A phenylalanine at the very end of the target chain offers a binder an aromatic ring to close around. It belongs to the phosphohistidine phosphatase SixA from Cytophagales, and our binder is a nanobody, numbered sequentially along its chain rather than by an antibody scheme. All structures and outcomes here are model predictions, untested by experiment.

Target: MAKTLFLARHAQAMEKQPGETDFDRQLNSKGLQNSTRMGMNFSNKDMQFDIIISSPAERARSTATLIAEQLKYDTSKIHLNPEIYEASVRTLLQVVNQLKDEWNTVLLVAHNPTVSYLAEYLTKWEIGDMTTCGVVQIEFNFDKWSMLSEGTGTFMSYEYPDLLNF

Starting nanobody: QVQLQESGGGVVGPGGSLRLACAFSGRTRGILASAWFRQTPGEERDFVAAIITGSGYTSYGDFVEGRFTITRDNAKNTVNLQMNFLKPEDTADYYCAAKALTRSGKPEIYWGQGTQVTVSS

Computed backbone of the complex, before any changes:
């Protein structure tokens, strides 16, 4: 059946503190609020993901966890994939190409600029730099993740927490 | 870029109905969300309704109280506002808006010229 990929940039994080690694940077208060808000937005649409996959970096893991909590998705089932952290576009595409074909609707939480480049690569839309906690929805008219490639995705939506603030 | 043209405004009695339409033209592929606002002279624009492209999620201003329905017609590239049980307080200029990606990728807000709705007793 059709595949649907939700590509998310992690929410806003604190600046790196002295002695802290980039990997351990945490969400700031706005990032926590926006992650919860995006989860609530998905919940209000009755969204369900077969799997949530995330970079293990703290800011991405926290974003994924807060979204999952609003969806009542079991947070212990979030897949942490270390290859996503500091991935090239090619590496991030490989992560997506290796998703299990039993999963039809996937949320992937990753980092800029790579997540933005992947969204543009798959859809050929000029999306630009995705905002923190921004999510691009892409549909594919085939049943295998290995077939995702340049321009094969249909851009469906781009949402972020304050999208409806005109 | 994106251009917006409202239509369907007019004069109606209390309790009547009107259907507003907003036609999109130009670079319409990047529209992320559409909305209706209204404004009376000397006041700020009031939020009426919004709809997210793709998902179809909708949001309404409190004063709507279930009387208005926003819809998007992707085939015609329009966003519509069905207004029922109109009250004199609904008299205003109605504006459509779209939040759309630009060539730089950053979203910008585009506004139509407005269409007048008058509810007279």
């Amino acid at each position: 059946m059709a595949k649907t990929l939700f590509l998310a940039r992690h929410a806003q994080a604190m600046e790196k503190q002295p002695g802290e690694t980039d990997f351990d940077r945490q969400l700031n208060s706005k990032g926590l609020q926006n992650s919860t808000r995006m989860g609530m937005n998905f919940s209000n649409k009755d969204m369900q993901f077969d799997i949530i996959i995330s970079s293990p970096a703290e800011r991405a893991r926290s974003t994924a966890t807060l979204i999952a909590e609003q969806l009542k998705y079991d947070t212990s089932k979030i897949h942490l994939n270390p290859e996503i952290y500091e991935a090239s576009v090619r590496t991030l595409l490989q992560v997506v190409n290796q998703l299990k074909d039993e999963w039809n609707t996937v949320l992937l939480v990753a980092h800029n600029p790579t997540v933005s480049y992947l969204a543009e690569y798959l859809t050929k839309w000029e999306i630009g730099d995705m905002t923190t906690c921004g999510v691009v929805q892409i549909e594919f008219n085939f049943d295998k993740w290995s077939m995702l490639s340049e321009g094969t995705g249909t851009f469906m939506s781009y949402e972020y927490p304050d999208l409806l603030n005109f | 870029q994106v251009q917006l043209q409202e239509s369907g405004g007019g004069v109606v009695g209390p309790g009547g109905s009107l259907r507003l339409a907003c036609a999109f033209s130009g670079r319409t592929r990047g529209i992320l969300a559409s909305a209706w606002f209204r404004q009376t002279p000397g006041e700020e624009r009031d939020f009426v309704a919004a709809i997210i492209t793709g998902s179809g999620y909708t949001s309404y201003g409190d004063f709507v109280e279930g009387r208005f329905t926003i819809t998007r017609d992707n085939a015609k590239n329009t966003v519509n506002l069905q207004m029922n049980f109109l009250k004199p307080e609904d008299t205003a200029d109605y504006y459509c808006a779209a939040k759309a990606l630009t060539r730089s990728g950053k979203p910008e807000i585009y506004w139509g010229q407005g269409t007048q709705v008058t509810v007279s007793s």

The nanobody surrounds that terminal residue, Phe166, with Ala33, Ala35, Phe37, Ala97, Lys99 and Ile109. Each step mutates the template, meaning the best design so far, and is judged against it.

We begin with A50L in CDR2, where the alanine only grazes the target's Leu164. With A50L, the binder is predicted to bind less tightly. The leucine does pack against Leu164, but binder Leu32 loses target Leu163 and binder Ile52 loses target Glu159. The added bulk probably displaces its neighbours, so Ala50 stays.

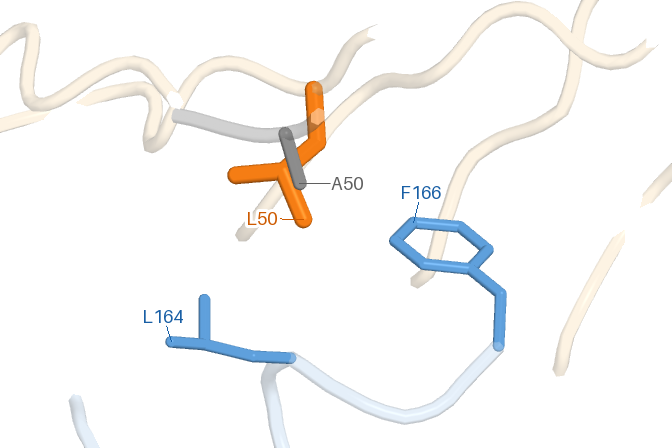
A50L beside target Leu164 and Phe166, with the old side chain in gray, the new one in orange and target residues in blue. Here and below, any dashes link polar atoms that lie close in one sampled model; the text follows the consensus of the predictions, so the two can differ.

Next is L32T in CDR1, where the leucine lies against the target's Tyr158 and Leu163. Assuming the binder acquires L32T, the modelled complex is far less stable. Threonine keeps Tyr158 but loses Leu163, suggesting that it is too short and polar for this hydrophobic patch. We keep the leucine.

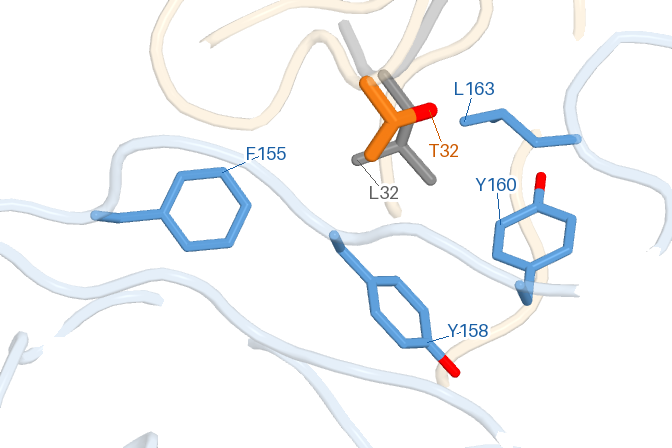
L32T with target Phe155, Tyr158, Tyr160 and Leu163.

Also in CDR1, G30K replaces a glycine that brushes target Trp125. It yields a binder expected to grip about as firmly as the template. Lysine packs on Trp125 and Glu126 and hydrogen-bonds to the Glu126 backbone. These contacts bring no evident gain, perhaps because ordering a flexible side chain has a cost, and the template is unchanged.

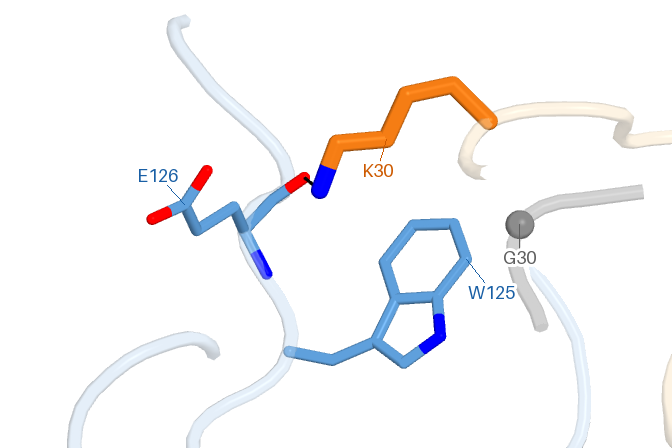
G30K with target Trp125 and Glu126.

In CDR3, G105R replaces a glycine at the fringe of target Glu126, Ile127 and Gly128. As far as predicted binding goes, it is beneficial. Arginine rests on Gly128 and forms salt bridges with the target's Glu120 and Asp129. A long, positive side chain plausibly reaches acidic groups that glycine leaves unused. Arg105 enters the template.

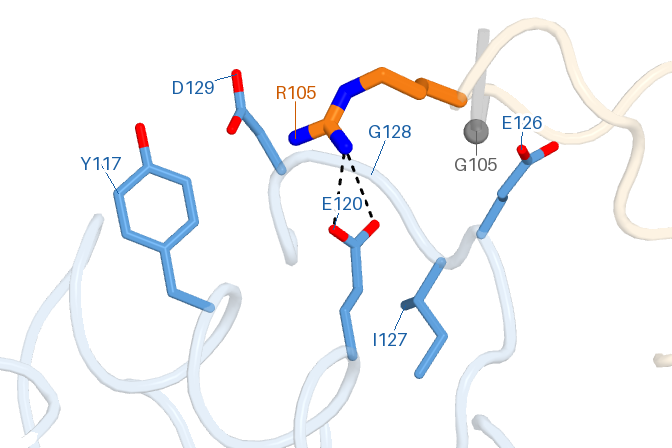
G105R with target Tyr117, Glu120, Glu126, Ile127, Gly128 and Asp129.

The following step pairs R27W and L32D in CDR1. Arg27 rests on target Trp125, and Leu32 on Tyr158 and Leu163. With both mutations, the binder appears in the model to bind far less tightly. No reliable bound arrangement emerges, so there are no new contacts to read. Placing a carboxylate in a hydrophobic patch is a likely cost, but we cannot separate it from the change at 27. Both are discarded.

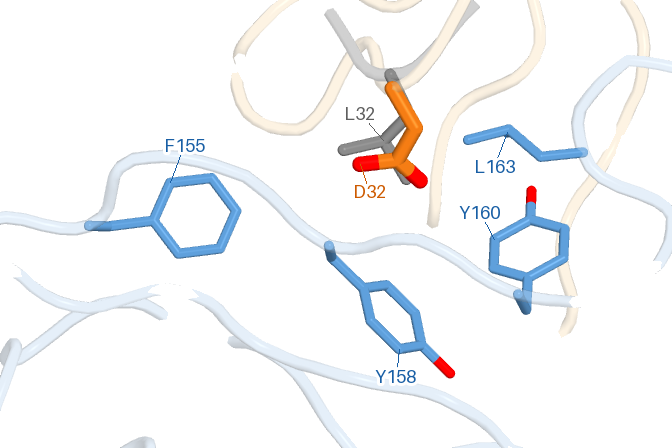
L32D with target Phe155, Tyr158, Tyr160 and Leu163.

Now take R29Q in CDR1 with Y57T in CDR2. Arg29 packs on target Trp125 and hydrogen-bonds to the Phe155 backbone, while Tyr57 skims Asn41, Asn44 and Leu164. Assuming the binder acquires both, the complex is predicted to be more stable. Glutamine preserves both interactions of the arginine, and threonine remains peripheral. Elsewhere, binder Ser55 gains a hydrogen bond to target Glu159 and Arg105 packs on Glu126, while Pro107 leaves Tyr160. Smaller side chains may let the loops settle better, though neither mutation can take the credit alone. Both are carried forward.

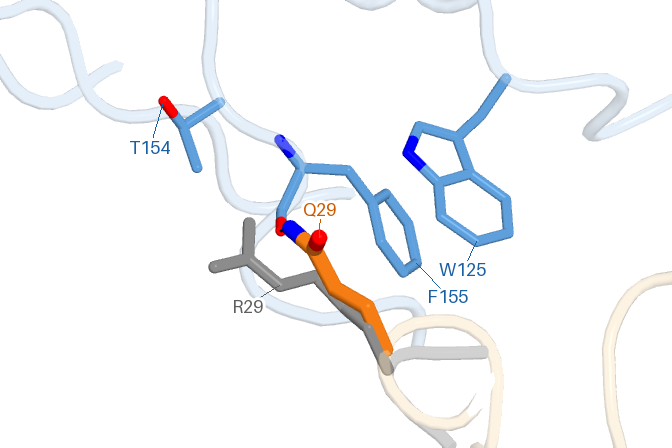
R29Q with target Trp125, Thr154 and Phe155.

Consider T57S together with I109S. Thr57 lightly touches target Asn41 and Leu164, and Ile109 in CDR3 packs on Phe166. The pair yields a binder computed to grip less firmly than the template. Ser57 only grazes Lys45, and Ser109 still meets Phe166. Some packing is gained elsewhere, but binder Ala33 loses Phe166, Arg27 loses Trp125, and Gln29 loses its bond to the Phe155 backbone. Serine is probably a poorer cover for an aromatic ring, although either mutation could be responsible. Neither is kept.

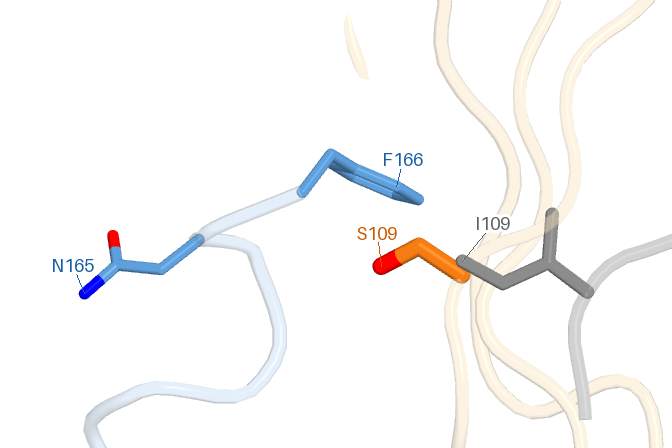
I109S with target Asn165 and Phe166.

S55T alters a CDR2 serine that rests on target Lys45 and hydrogen-bonds to Glu159 through both backbone and side chain. For predicted binding, it is roughly neutral. Threonine retains a hydrogen bond to Glu159 and packs on Asn41, Phe42 and Glu159, while binder Gly54 bonds to Lys45. This looks like an even exchange at a roomy position, and Ser55 stays.

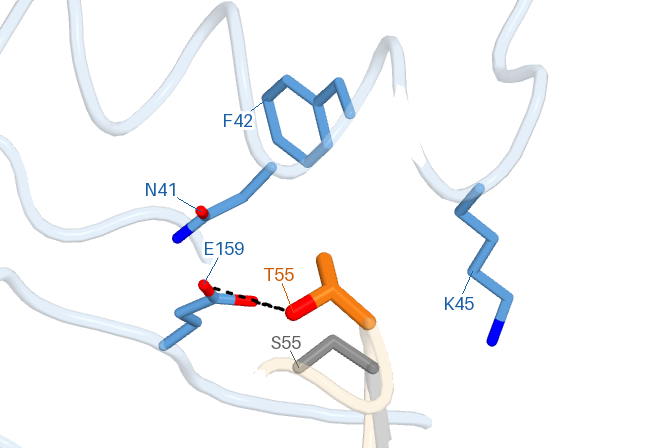
S55T with target Asn41, Phe42, Lys45 and Glu159.

L32F changes the leucine that, in this template, touches target Phe155, Tyr158 and Leu163. With L32F, the binder is predicted to bind far less tightly. The ring meets Tyr158, Tyr160 and Leu163 but not Phe155. Binder Gln29 also loses its bond to the Phe155 backbone, and Leu101 moves from Trp125 to Tyr158. Shape seems to matter here as well as hydrophobicity, and the leucine remains.

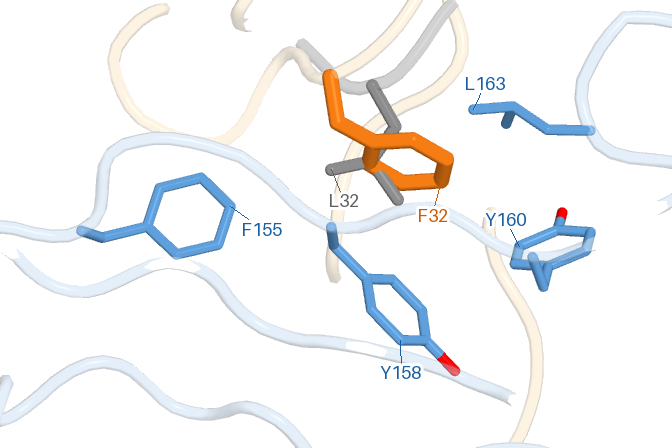
L32F with target Phe155, Tyr158, Tyr160 and Leu163.

We next combine G30A with T102N in CDR3. Gly30 sits just within reach of target Trp125 and Phe155, and Thr102 of Glu126. Assuming the binder acquires both, the computed complex is far less stable. Neither new residue holds a steady contact, and binder Arg27 loses Trp125 while Gln29 and Leu32 lose their interactions with Phe155. CDR1 seems to shift, but the contacts do not reveal which mutation causes this. Both are dropped.

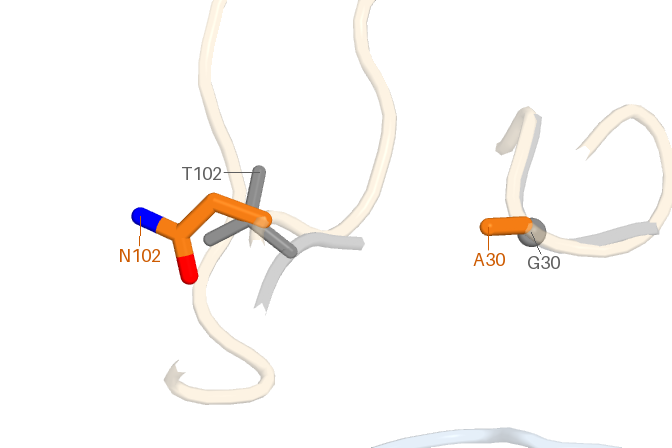
G30A and T102N, with the old binder laid onto the new pose and no target residue close enough to be drawn.

A33M enlarges a CDR1 alanine tucked against target Leu163 and Phe166. It yields a binder expected to grip less firmly than the template. Methionine keeps both partners and adds Leu164, and binder Trp111 now reaches Phe166, but Ala50 loses that ring. The longer side chain may crowd an already snug pocket, despite its added contacts. Ala33 is retained.

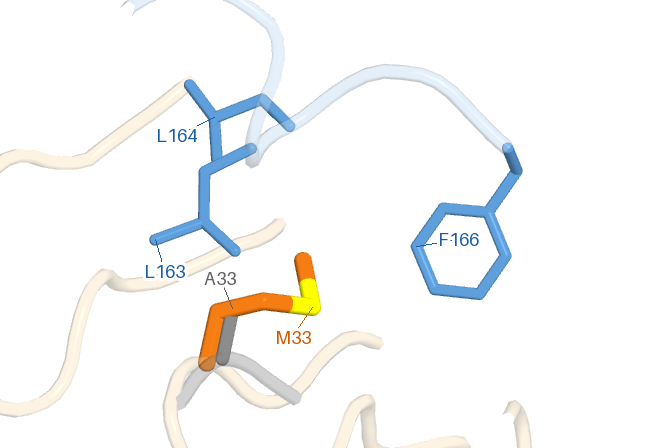
A33M with target Leu163, Leu164 and Phe166.

G30E replaces the glycine lying loosely beside target Trp125 and Phe155. As far as modelled binding goes, it is strongly detrimental. Glutamate only brushes Trp125. Binder Arg27 loses Trp125 and its salt bridge with Glu126, and Gln29 loses its bond to Phe155. Since lysine was tolerated here in an earlier template, size alone is an unlikely explanation; a negative charge near Glu126 may be the trouble. Gly30 stays.

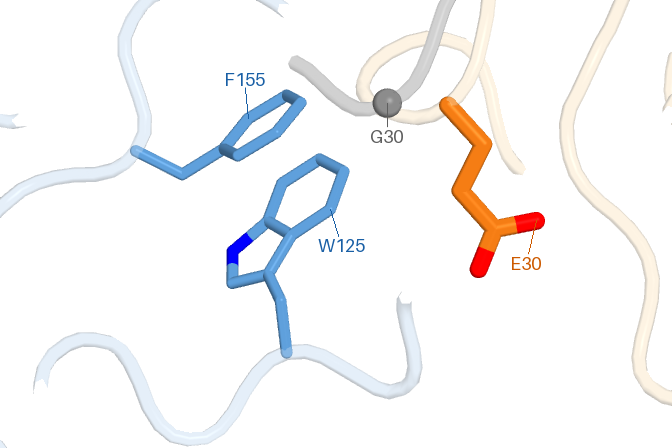
G30E with target Trp125 and Phe155.

In CDR2, I52T changes an isoleucine packed against target Glu159, Leu163 and Leu164. With I52T, the binder is predicted to bind more tightly. Threonine keeps both leucines and hydrogen-bonds to Glu159. Binder Ala50 gains packing on Leu164 and Thr57 on Asn41, while Ser55 loses Lys45. Threonine likely suits this boundary because it offers a methyl group to the nonpolar side and a hydroxyl to the carboxylate. It joins the template.

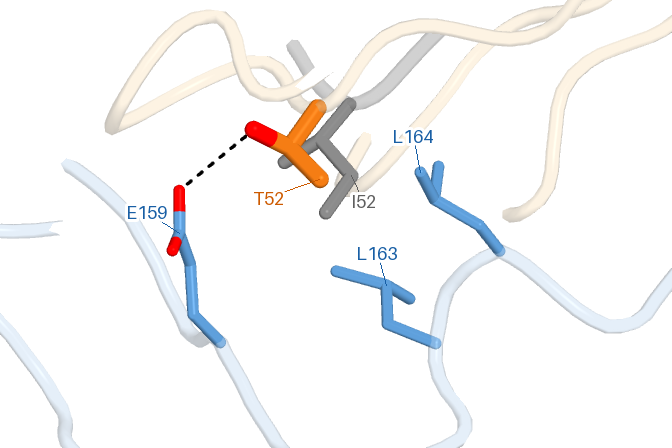
I52T with target Glu159, Leu163 and Leu164.

Now G30F is paired with L32M. Gly30 grazes target Trp125 and Phe155, and Leu32 packs on Phe155, Tyr158 and Leu163. Assuming the binder acquires both, the predicted complex is far less stable. Phe30 packs on Trp125 and Phe155, while Met32 trades Phe155 for Tyr160. Binder Arg27 loses its salt bridge with Glu126, and Gln29 comes off Trp125. The new packing may come at the expense of the fit of CDR1, though we cannot apportion the loss. Neither mutation is adopted.

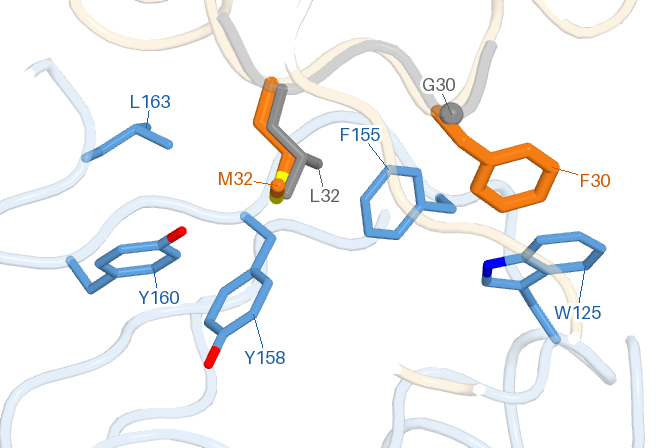
G30F and L32M with target Trp125, Phe155, Tyr158, Tyr160 and Leu163.

S55F replaces the serine whose backbone and hydroxyl both bond to target Glu159. It yields a binder that, in the model, grips about as firmly as the template. The ring spreads over Met38, Asn41, Phe42, Lys45 and Glu159, and the backbone bond survives. However, the hydroxyl is gone, binder Ala50 loses Leu164, and Thr57 loses Asn41. Gains and losses apparently cancel, so Ser55 stays.

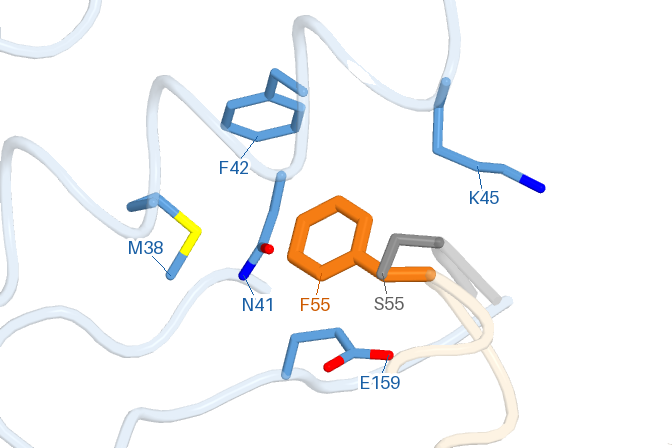
S55F with target Met38, Asn41, Phe42, Lys45 and Glu159.

The best design overall carries R29Q, I52T, Y57T and G105R. It is predicted to bind far better than the starting nanobody, with a confidently modelled interface.

Final nanobody: QVQLQESGGGVVGPGGSLRLACAFSGRTQGILASAWFRQTPGEERDFVAAITTGSGTTSYGDFVEGRFTITRDNAKNTVNLQMNFLKPEDTADYYCAAKALTRSRKPEIYWGQGTQVTVSS

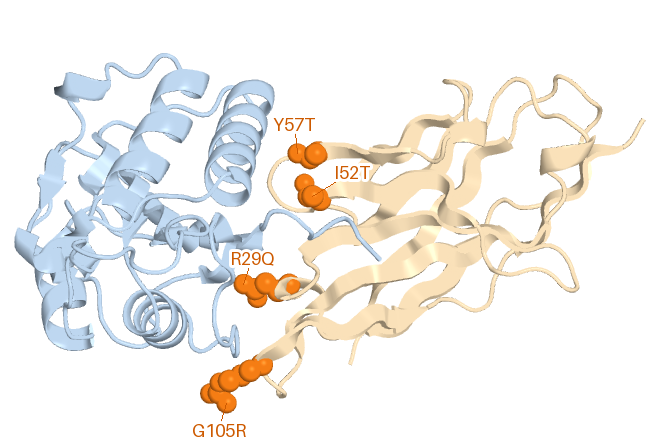
The whole final complex, with the target in pale blue, the binder in pale orange and side chains that differ from the start as orange spheres.

What, then, does this target want? The predictions favor a close-fitting, largely nonpolar cradle for its Leu163, Leu164 and Phe166. Binder positions 33 and 50 do best as alanine, alongside Ala35, Phe37, Ala97 and Ile109, while Lys99 bonds to the backbone of the target's tail. Against target Phe155, Tyr158 and Leu163, they favor leucine at 32, since every design that replaces it fares far worse.

Around this core, the predictions favor polar partners: threonine at 52 for target Glu159, arginine at 105 for the acidic patch at Glu120, and a CDR1 in which Arg27 reaches Glu126 and Gln29 reaches the Phe155 backbone. Gln29 and Thr57 are supported only as a pair, and position 55 accepts serine, threonine or phenylalanine. They argue against bulk at 33 and 50, a negative charge at 30, and new contacts won by disturbing existing ones.